# Reading an antibody interface on a DUF1840 protein

The target is a DUF1840 domain-containing protein from Pseudomonadota. The site is a largely helical surface bordered by loops, and the binder is an antibody Fv with a heavy and a light chain. All structures and binding outcomes here come from computation, not measurement.

Target sequence: MLVTFRTPAYADIMMFGDIAVQLLKLMGHSGTVPGALLAEDIPEALDRLKKAIAAQPAAVPEQEKKDRDNEEEEEEDKETEPPVSLAHRALPLIELLTAAAAARCDVLWDR

Starting design: VH: QVQLQESGPGLVKPSETLSLTCTVSGFPVSKHQWHWVRQAPGKGLEWLGVIFKNESTKYNTPFTSRLTISVDTSKNQFSLKLSSVTAADTAVYYCARLEGSAFAHWGQGTLVTVSS VL: EIVLTQSPDFQSVTPKEKVTITCRASQSVILLLHWYQQKPDQSPKLLIKHADERLSGIPSRFSGSGSGTDFTLTINSLEAEDAATYYCQQTDSLPLTFGQGTKLEIK

Structure prediction before any mutation:
């Protein structure tokens, strides 16, 4: 399942719903989909997300931990696919929120 | 393939307005954000400002009173105007596209000299 | 405004040596730190984005690391064509800022 984030200031970004909900909760949001964040609330949400990511820079999303465990059991010779941290997965959303805050635009997301 | 190319006068007199245009090929100018960066001879890179997809702008602090960035969708271009120039504004000027948090596409750069 | 300080400003290096360039941010930029290579009379070229993500077509001898305030670009076994000026740049907050640059020359 994919969640899409939209704002007039930036290109749409898409991510898996479990990841989207995790990031939204780190922002201090309930994680409800669909949802919205008003322009005036973005700076605090963005700051919360950045601080949460900085506290756990190597953290791996719960969905990817599950997929990686299964993959390791099924795949014996794997060399080049390290886990993608939650911090790396958050960067497109951080960029979208940064643009929206600077341009004073709301952010919306839906399935 | 997205390509950017700067154009404009290479010589500008002090106190006048520096005006540059970036022609965008391979992507609609109205569907992305666009940046200007400059580099004085022998110096580092300095970010000037951005125009967002909705045409709002943000400028680096030293330029807020002198800089205007705008879009012309009919020509698929965005432009820079810097008023009241001095010799300190002599630089190579680049237009650039921010993609996934980084500048992956740059114009070739154009030198603008401010001299009497 | 976030100040990025690179070290060293200049280094004369021998081919096949390992080269390390550092970038320190005045406040955390998490992973929103990028590295560019610029050769004389050319536009900057993006090498590494998001601290450690090498772009397609960039030789594997280039790598990036770090998070928060301390970042490193490593050239593992320098080649003559790597003589250039290198810049770090952050996109954590506006204004966007660059490091002052590190010039590498071949001995």
């Amino acid at each position: 399942m994919l969640v899409t984030f939209r704002t007039p200031a930036y290109a749409d970004i898409m991510m898996f719903g479990d990841i989207a909900v995790q990031l939204l909760k780190l922002m201090g949001h309930s994680g409800t989909v669909p949802g919205a964040l008003l322009a005036e609330d973005i700076p605090e949400a963005l700051d919360r997300l950045k601080k949460a990511i900085a506290a756990q820079p190597a953290a791996v999303p719960e969905q990817e931990k599950k997929d990686r465990d299964n993959e390791e059991e099924e795949e014996e010779d794997k060399e080049t696919e390290p886990p993608v941290s939650l911090a790396h997965r958050a960067l497109p959303l951080i960029e979208l929120l940064t643009a929206a805050a600077a341009a004073r635009c709301d952010v919306l997301w839906d399935r | 393939q997205v390509q950017l190319q700067e154009s404009g006068p290479g010589l500008v007199k002090p106190s006048e307005t520096l005006s540059l245009t970036c022609t965008v090929s391979g992507f609609p100018v109205s569907k992305h954000q666009w940046h200007w960066v400059r580099q004085a001879p022998g110096k580092g890179l300095e970010w000037l400002g951005v125009i967002f997809k909705n045409e709002s702008t943000k400028y680096n602090t030293p330029f807020t009173s002198r800089l205007t960035i705008s879009v012309d969708t009919s020509k698929n271009q965005f432009s820079l105007k810097l008023s009241s120039v001095t010799a300190a504004d002599t630089a190579v000027y680049y237009c650039a596209r921010l993609e996934g948090s980084a500048f992956a596409h740059w114009g070739q750069g154009t030198l603008v000299t401010v001299s009497s | 405004e976030i100040v990025l300080t690179q070290s060293p400003d200049f280094q004369s290096v021998t081919p096949k040596e390992k080269v390390t360039i550092t970038c320190r941010a005045s406040q955390s930029v998490i992973l929103l730190l990028h590295w560019y290579q610029q050769k004389p009379d050319q536009s900057p070229k993006l090498l590494i984005k998001h601290a450690d993500e090498r772009l397609s077509g960039i030789p594997s001898r280039f790598s990036g690391s770090g998070s928060g305030t301390d970042f490193t670009l490593t050239i593992n076994s320098l080649e003559a064509e790597d003589a250039a000026t290198y810049y770090c740049q952050q996109t954590d907050s506006l204004p966007l800022t660059f490091g002052q640059g590190t010039k590498l020359e071949i001995k």

Numbering runs sequentially along each chain and follows no antibody scheme. Each round applies substitutions to the best design so far and is compared with it.

## Heavy CDR3 and the helical face

Round 1 changes heavy leucine 98 to lysine and heavy glycine 100 to histidine, and predicted affinity increases. Heavy Leu98 only grazes target Glu95, whereas lysine forms a salt bridge with it. Heavy His100 makes no lasting contact, so charge pairing is the likelier explanation, though it is not tested alone. Both substitutions carry forward.

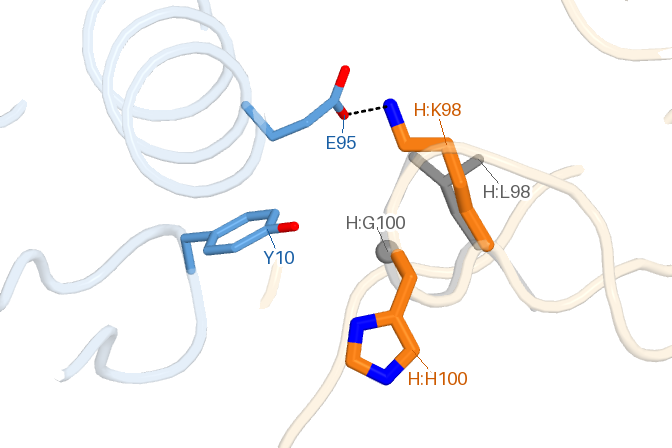
Heavy leucine 98 to lysine and glycine 100 to histidine near target Tyr10 and Glu95, with old side chains gray, new ones orange and target residues blue. In every panel, a dashed line is a polar contact in that particular model; a bond that most other predictions lack is treated as absent in the text.

## The two flanks of the site

Round 2 takes heavy glutamine 33 to lysine, heavy phenylalanine 52 to leucine, light leucine 32 to lysine and light aspartate 92 to glutamine. Computed binding goes down sharply, and no reliable pose emerges. Plausible costs include a charge beside hydrophobic target Leu91 and the loss of the salt bridge to target Lys50.

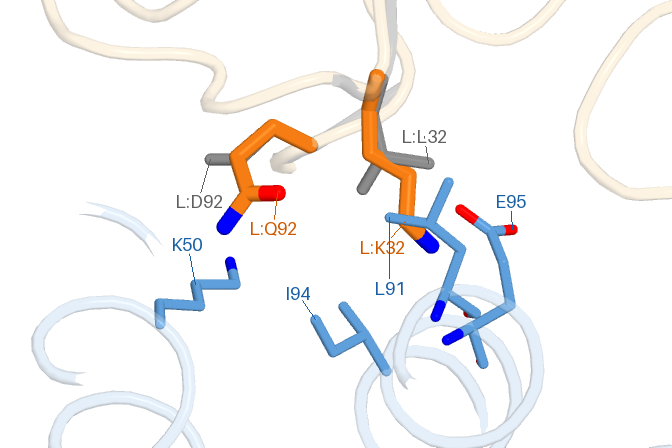
Light leucine 32 to lysine and aspartate 92 to glutamine, overlaid on the earlier pose near target Lys50 and Leu91.

With heavy glutamine 33 to alanine and heavy lysine 53 to arginine, round 3 is predicted to bind worse. Arginine adds hydrogen bonds to the target backbone at Thr7 and Pro8 but gives up packing against Pro8 and Tyr10, while alanine loses glutamine's faint contacts. Exposed hydrogen bonds compete with water, so they may not repay the lost packing.

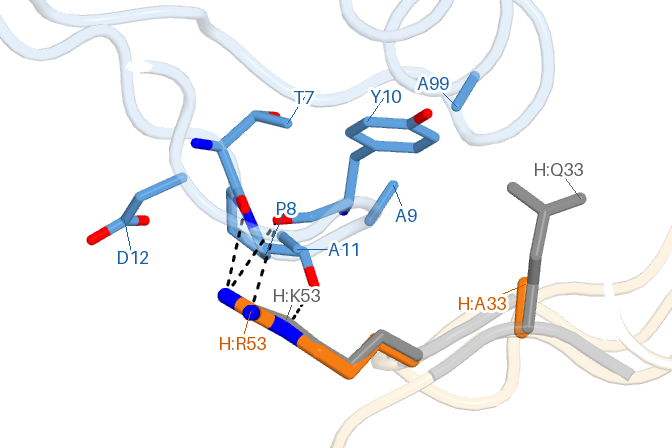
Heavy lysine 53 to arginine and glutamine 33 to alanine beside target Thr7 through Asp12.

Round 4 changes light leucine 31 to isoleucine and light aspartate 52 to tyrosine, and predicted affinity is about the same. Isoleucine loses target Ala87, while tyrosine keeps a hydrogen bond to target His88 and rests against it and Pro61. These effects may cancel, and neither substitution is kept.

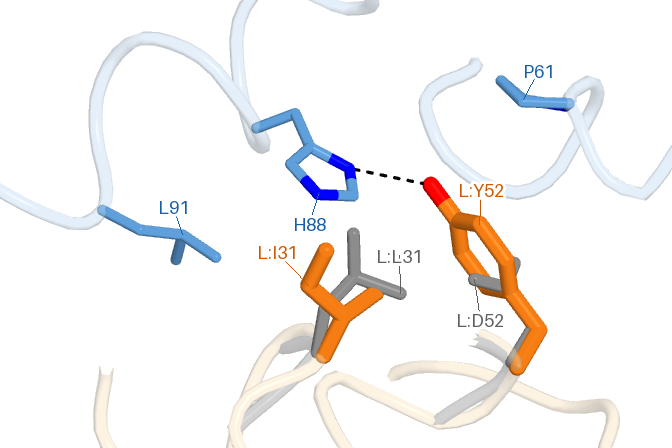
Light leucine 31 to isoleucine and aspartate 52 to tyrosine near target Pro61, His88 and Leu91, with the old binder overlaid on the new pose.

Round 5 combines heavy glutamine 33 to leucine, heavy phenylalanine 52 to isoleucine, heavy lysine 53 to phenylalanine and light threonine 91 to histidine. It is a far poorer predicted binder. The heavy Phe52 ring that covers target Ala9, Ala99, Ala102 and Ala103 is gone, but without a dependable pose the cause stays open.

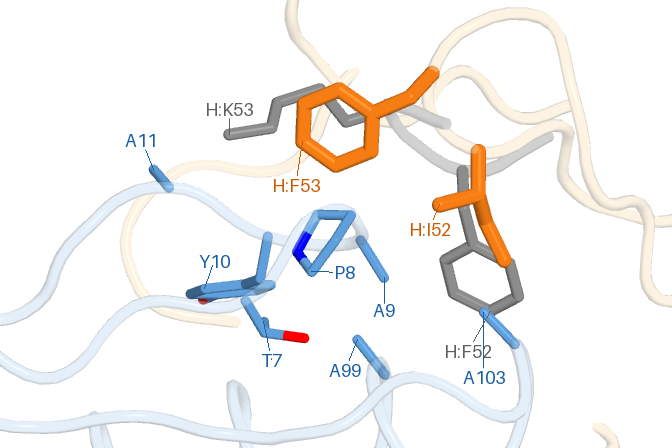
Heavy lysine 53 to phenylalanine and phenylalanine 52 to isoleucine, placed on the earlier pose near target Ala9, Tyr10 and Ala99.

In round 6, heavy phenylalanine 52 goes to tryptophan and heavy asparagine 54 to aspartate. Predicted affinity decreases steeply. Both keep their target partners, yet heavy Lys53, Ser56 and Lys58 each lose contact with a target alanine. The larger ring may crowd its neighbors away, or the new charge may sit poorly against target Pro8.

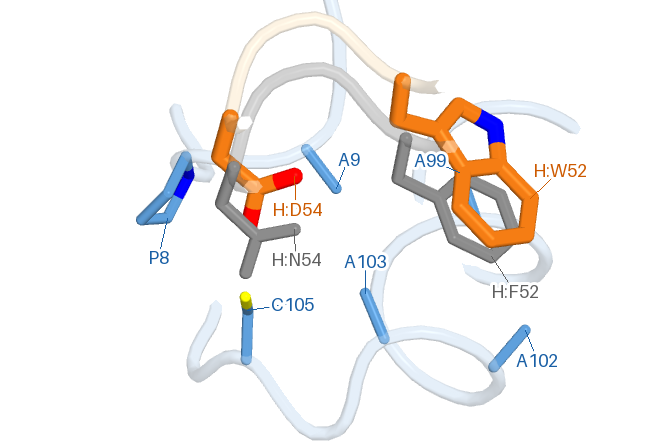
Heavy phenylalanine 52 to tryptophan and asparagine 54 to aspartate near target Pro8, Ala99, Ala102 and Ala103.

Round 7 changes heavy glutamine 33 to phenylalanine, heavy phenylalanine 52 to lysine, heavy asparagine 54 to methionine and light leucine 31 to histidine. It underperforms badly in silico and cannot be placed with confidence. Heavy Phe52 and light Leu31 both cover largely nonpolar target surface, which probably suits their polar replacements less well.

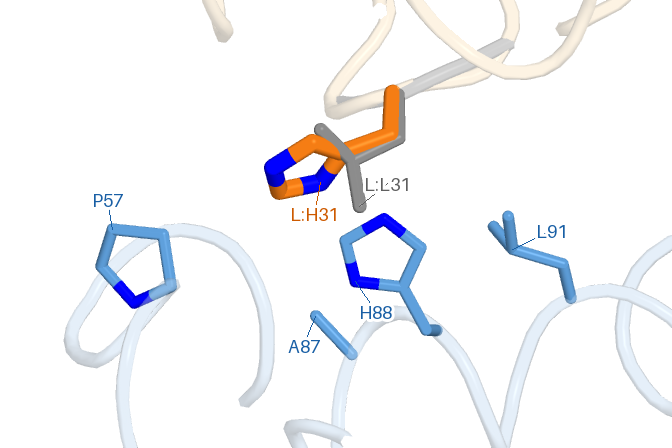
Light leucine 31 to histidine, superimposed on the earlier pose near target Ala87, His88 and Leu91.

## The light chain around target Leu91

Round 8 stays within the light chain: leucine 31 to threonine, histidine 50 to tyrosine, glutamate 53 to asparagine and threonine 91 to serine. Computed binding goes down a long way. Light Tyr50 still lies against target Leu91, but light Thr31 hardly reaches it and loses target Ala87 and His88. That thinner packing is a likely contributor.

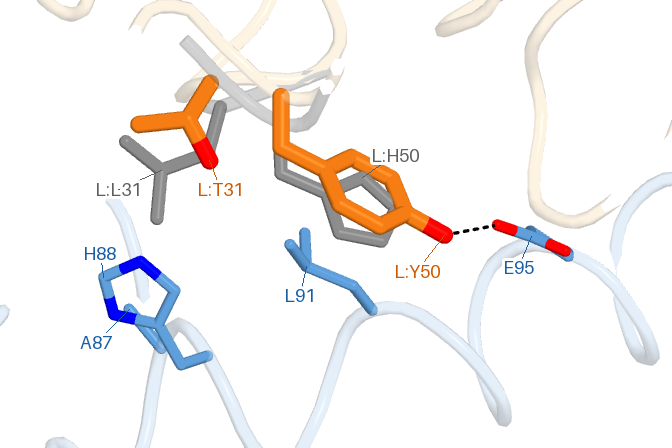
Light leucine 31 to threonine and histidine 50 to tyrosine beside target Ala87, His88 and Leu91.

Round 9, light leucine 32 to glycine with light aspartate 92 to arginine, is predicted to bind much worse. No trustworthy pose results, but the old contacts suggest why. Glycine has no side chain to cover target Leu91, and arginine would turn attraction to target Lys50 into repulsion.

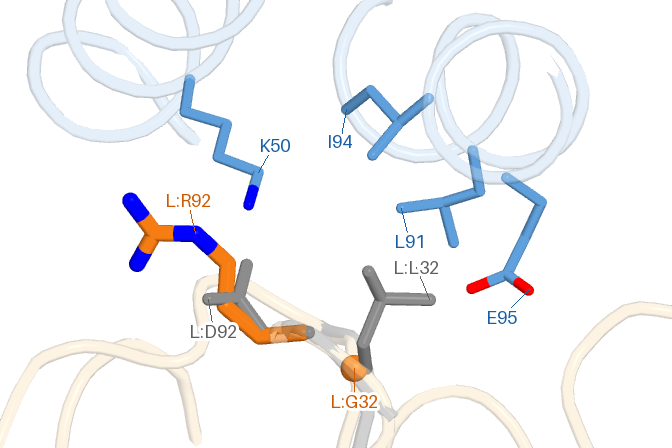
Light aspartate 92 to arginine and leucine 32 to glycine, set on the earlier pose near target Lys50 and Leu91.

## The target's Tyr10 loop and neighboring helices

Round 10 changes heavy lysine 53 to isoleucine and light leucine 94 to phenylalanine, and it outperforms the best design so far in silico. Isoleucine stays against target Ala9 and Tyr10, though it loses Pro8 and lysine's hydrogen bond. Phenylalanine lies on target Thr98 and Ala102, where leucine only brushes Ala102. A better nonpolar fit at either spot could be responsible, and both substitutions are kept.

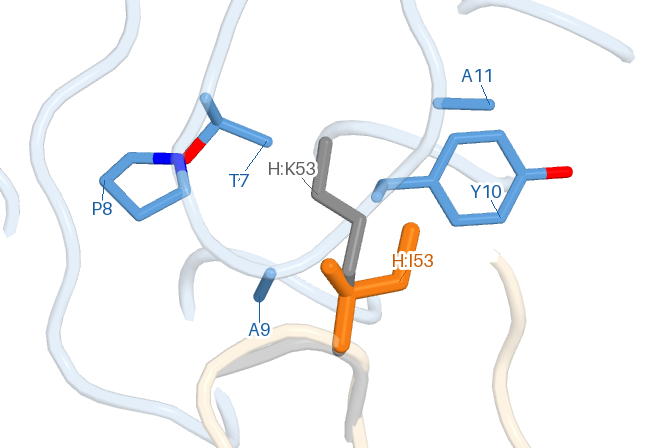
Heavy lysine 53 to isoleucine beside target Thr7 through Ala11.

Round 11 takes heavy glutamine 33 to leucine and light threonine 91 to serine. Computed binding holds roughly steady. Leucine settles against target Tyr10 and serine hydrogen-bonds to target Glu95, perhaps offset by packing lost at target Ala103 and Lys50. The best design so far stays as it is.

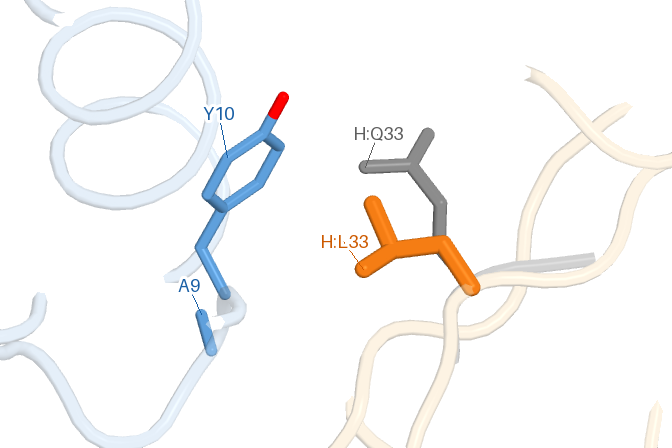
Heavy glutamine 33 to leucine near target Ala9 and Tyr10.

With light isoleucine 30 to valine and light leucine 31 to tyrosine in round 12, predicted affinity decreases greatly. Valine sits against target Lys50 and Ile53, while tyrosine gains target Ala58 and loses His88. The bulky ring may fit poorly where leucine sits, although valine could share the blame.

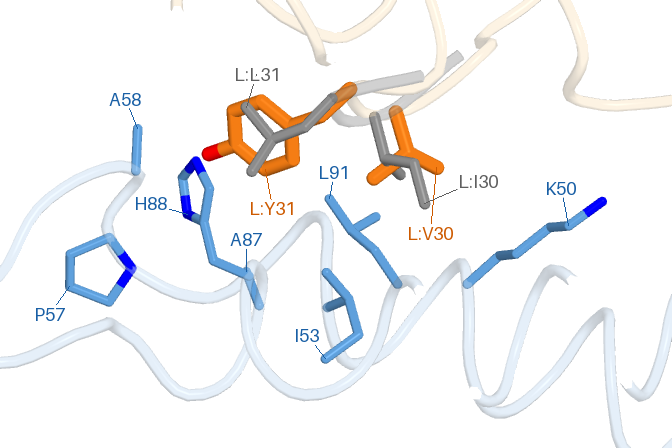
Light leucine 31 to tyrosine and isoleucine 30 to valine near target Lys50, Ala58, His88 and Leu91.

Round 13 brings heavy asparagine 54 to aspartate, heavy serine 101 to asparagine, light leucine 32 to valine and light phenylalanine 94 to arginine. The result is a much poorer predicted binder with an uncertain pose. It may disturb both the heavy Ser101 hydrogen bond to target Glu95 and the packing at target Leu91, Thr98 and Ala102.

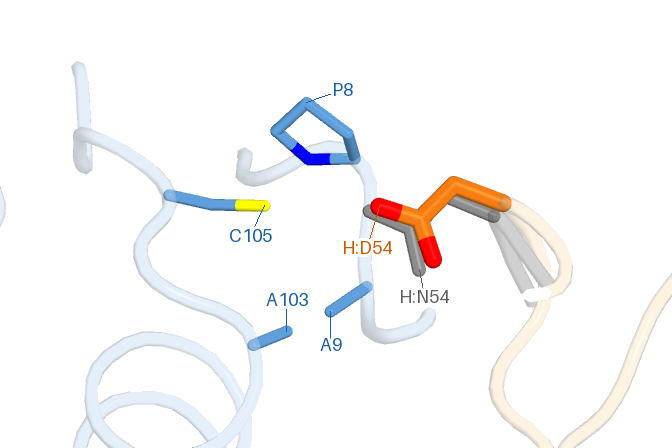
Heavy asparagine 54 to aspartate, overlaid on the earlier pose near target Pro8 and Ala9.

Round 14 changes heavy glutamine 33 to leucine, heavy serine 56 to alanine, heavy histidine 100 to aspartate and light threonine 91 to serine. It is predicted to bind better, and all four carry forward. Heavy Leu33 meets target Tyr10 and heavy Ala56 retains the contact with target Ala103, while the other two make no stable contact. Since the leucine and serine are neutral together in round 11, the gain probably involves heavy Ala56 or Asp100, but the contacts do not show how.

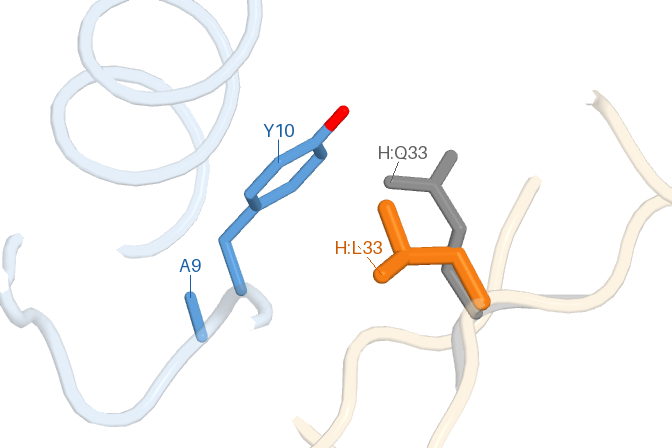
Heavy glutamine 33 to leucine beside target Ala9 and Tyr10.

## Heavy CDR2 and light CDR3

In round 15, heavy phenylalanine 52 goes to tyrosine and heavy asparagine 54 to threonine, and computed binding goes down sharply. Both positions lose touch with target Ala9. The backbone hydrogen bonds from heavy Ile53 to target Ala9 and from heavy Asn54 to target Pro8 also disappear, suggesting that the added ring hydroxyl or threonine's branching unsettles the paired loops.

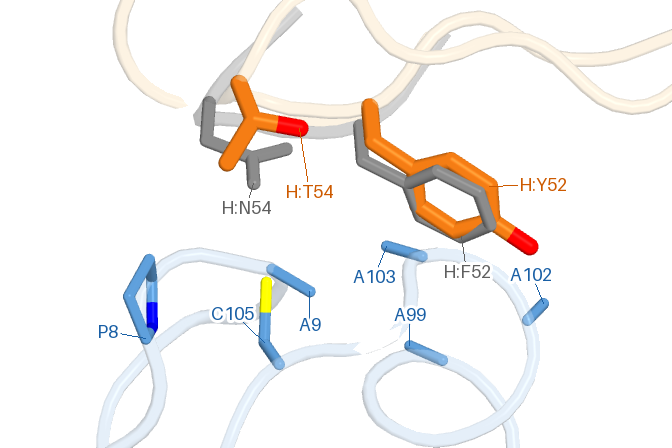
Heavy phenylalanine 52 to tyrosine and asparagine 54 to threonine near target Pro8, Ala9 and Ala102.

Round 16 changes heavy isoleucine 53 to phenylalanine and heavy asparagine 54 to isoleucine. It underperforms by a wide margin in silico. Most packing on the target loop survives, but the same backbone hydrogen bonds vanish. Hydrophobic contact apparently cannot stand in for well-aligned backbones.

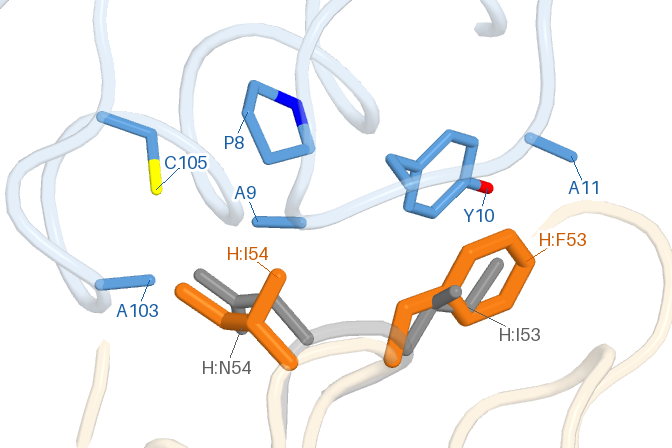
Heavy isoleucine 53 to phenylalanine and asparagine 54 to isoleucine along target Pro8 through Ala11.

Round 17 combines heavy isoleucine 53 to methionine, heavy lysine 58 to tryptophan, light histidine 50 to serine and light phenylalanine 94 to tryptophan. Predicted affinity decreases. Methionine preserves the loop contacts, and light Trp94 adds a hydrogen bond to the backbone of target Thr98. However, light Ser50 only skims target Leu91 and light Asp92 loses its packing against target Lys50, which may outweigh the gains.

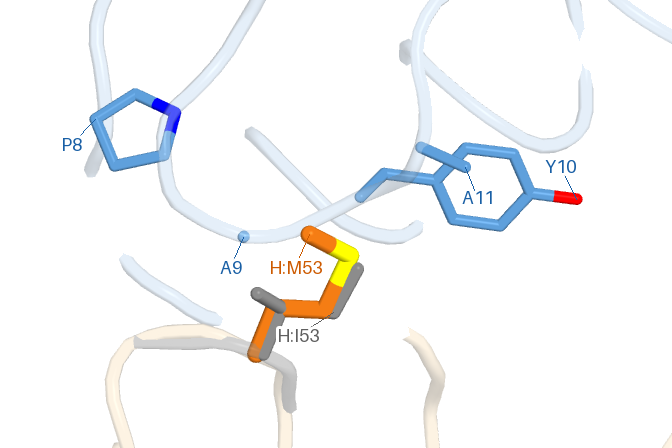
Heavy isoleucine 53 to methionine beside target Pro8 through Ala11.

Round 18 changes heavy isoleucine 53 to leucine, heavy asparagine 54 to glycine, heavy alanine 56 to proline and light aspartate 92 to proline. It is predicted to bind far worse, with no reliable placement. Glycine loosens a backbone and proline constrains it, so the loops may change shape, and the acid that pairs with target Lys50 is gone.

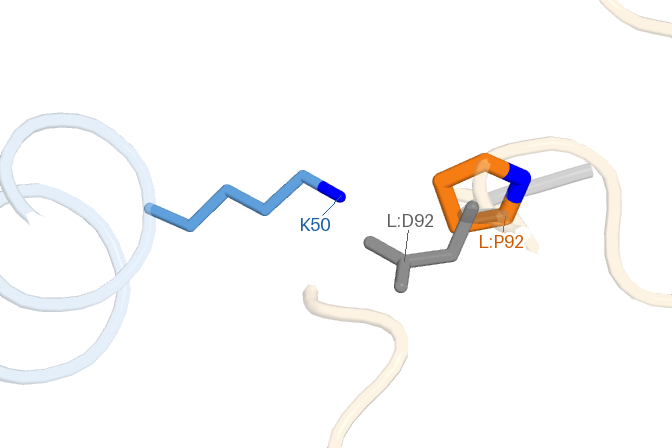
Light aspartate 92 to proline, superimposed on the earlier pose near target Lys50.

## The whole interface

The best design overall comes from round 14. It is a far better predicted binder than the start, and its interface is modelled with confidence. It carries heavy Leu33, Ile53, Ala56, Lys98 and Asp100, with light Ser91 and Phe94.

Final design: VH: QVQLQESGPGLVKPSETLSLTCTVSGFPVSKHLWHWVRQAPGKGLEWLGVIFINEATKYNTPFTSRLTISVDTSKNQFSLKLSSVTAADTAVYYCARKEDSAFAHWGQGTLVTVSS VL: EIVLTQSPDFQSVTPKEKVTITCRASQSVILLLHWYQQKPDQSPKLLIKHADERLSGIPSRFSGSGSGTDFTLTINSLEAEDAATYYCQQSDSFPLTFGQGTKLEIK

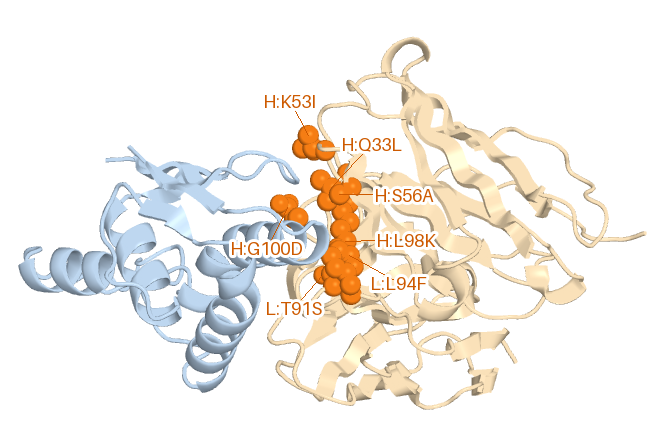
The final complex, with the target pale blue, the binder pale orange and side chains that differ from the start as orange spheres.

The predictions favor closely fitted nonpolar side chains supported by complementary charges. On the heavy chain, that means Phe52 over the target's alanine patch and Ile53 and Leu33 against target Tyr10, with heavy Ile53 and Asn54 pairing backbones with the target loop. On the light chain, Leu31, Leu32 and His50 cover target Leu91, while aromatic light Phe94 covers target Thr98 and Ala102. Target Glu95 is matched by a positive charge at heavy 98 and a hydroxyl at heavy 101, and target Lys50 by an acid at light 92.

Because substitutions always arrive in groups, the cautions are patterns and not isolated effects. Every variant that replaces heavy Phe52, heavy Asn54, light Leu32 or light Asp92 is predicted to bind far worse, even when the replacement looks conservative. Light 31 appears to accept leucine or isoleucine, but not polar or aromatic residues. The predictions favor keeping charges off the nonpolar patches, avoiding extra bulk at heavy 52 and leaving the backbone pairing of heavy CDR2 intact.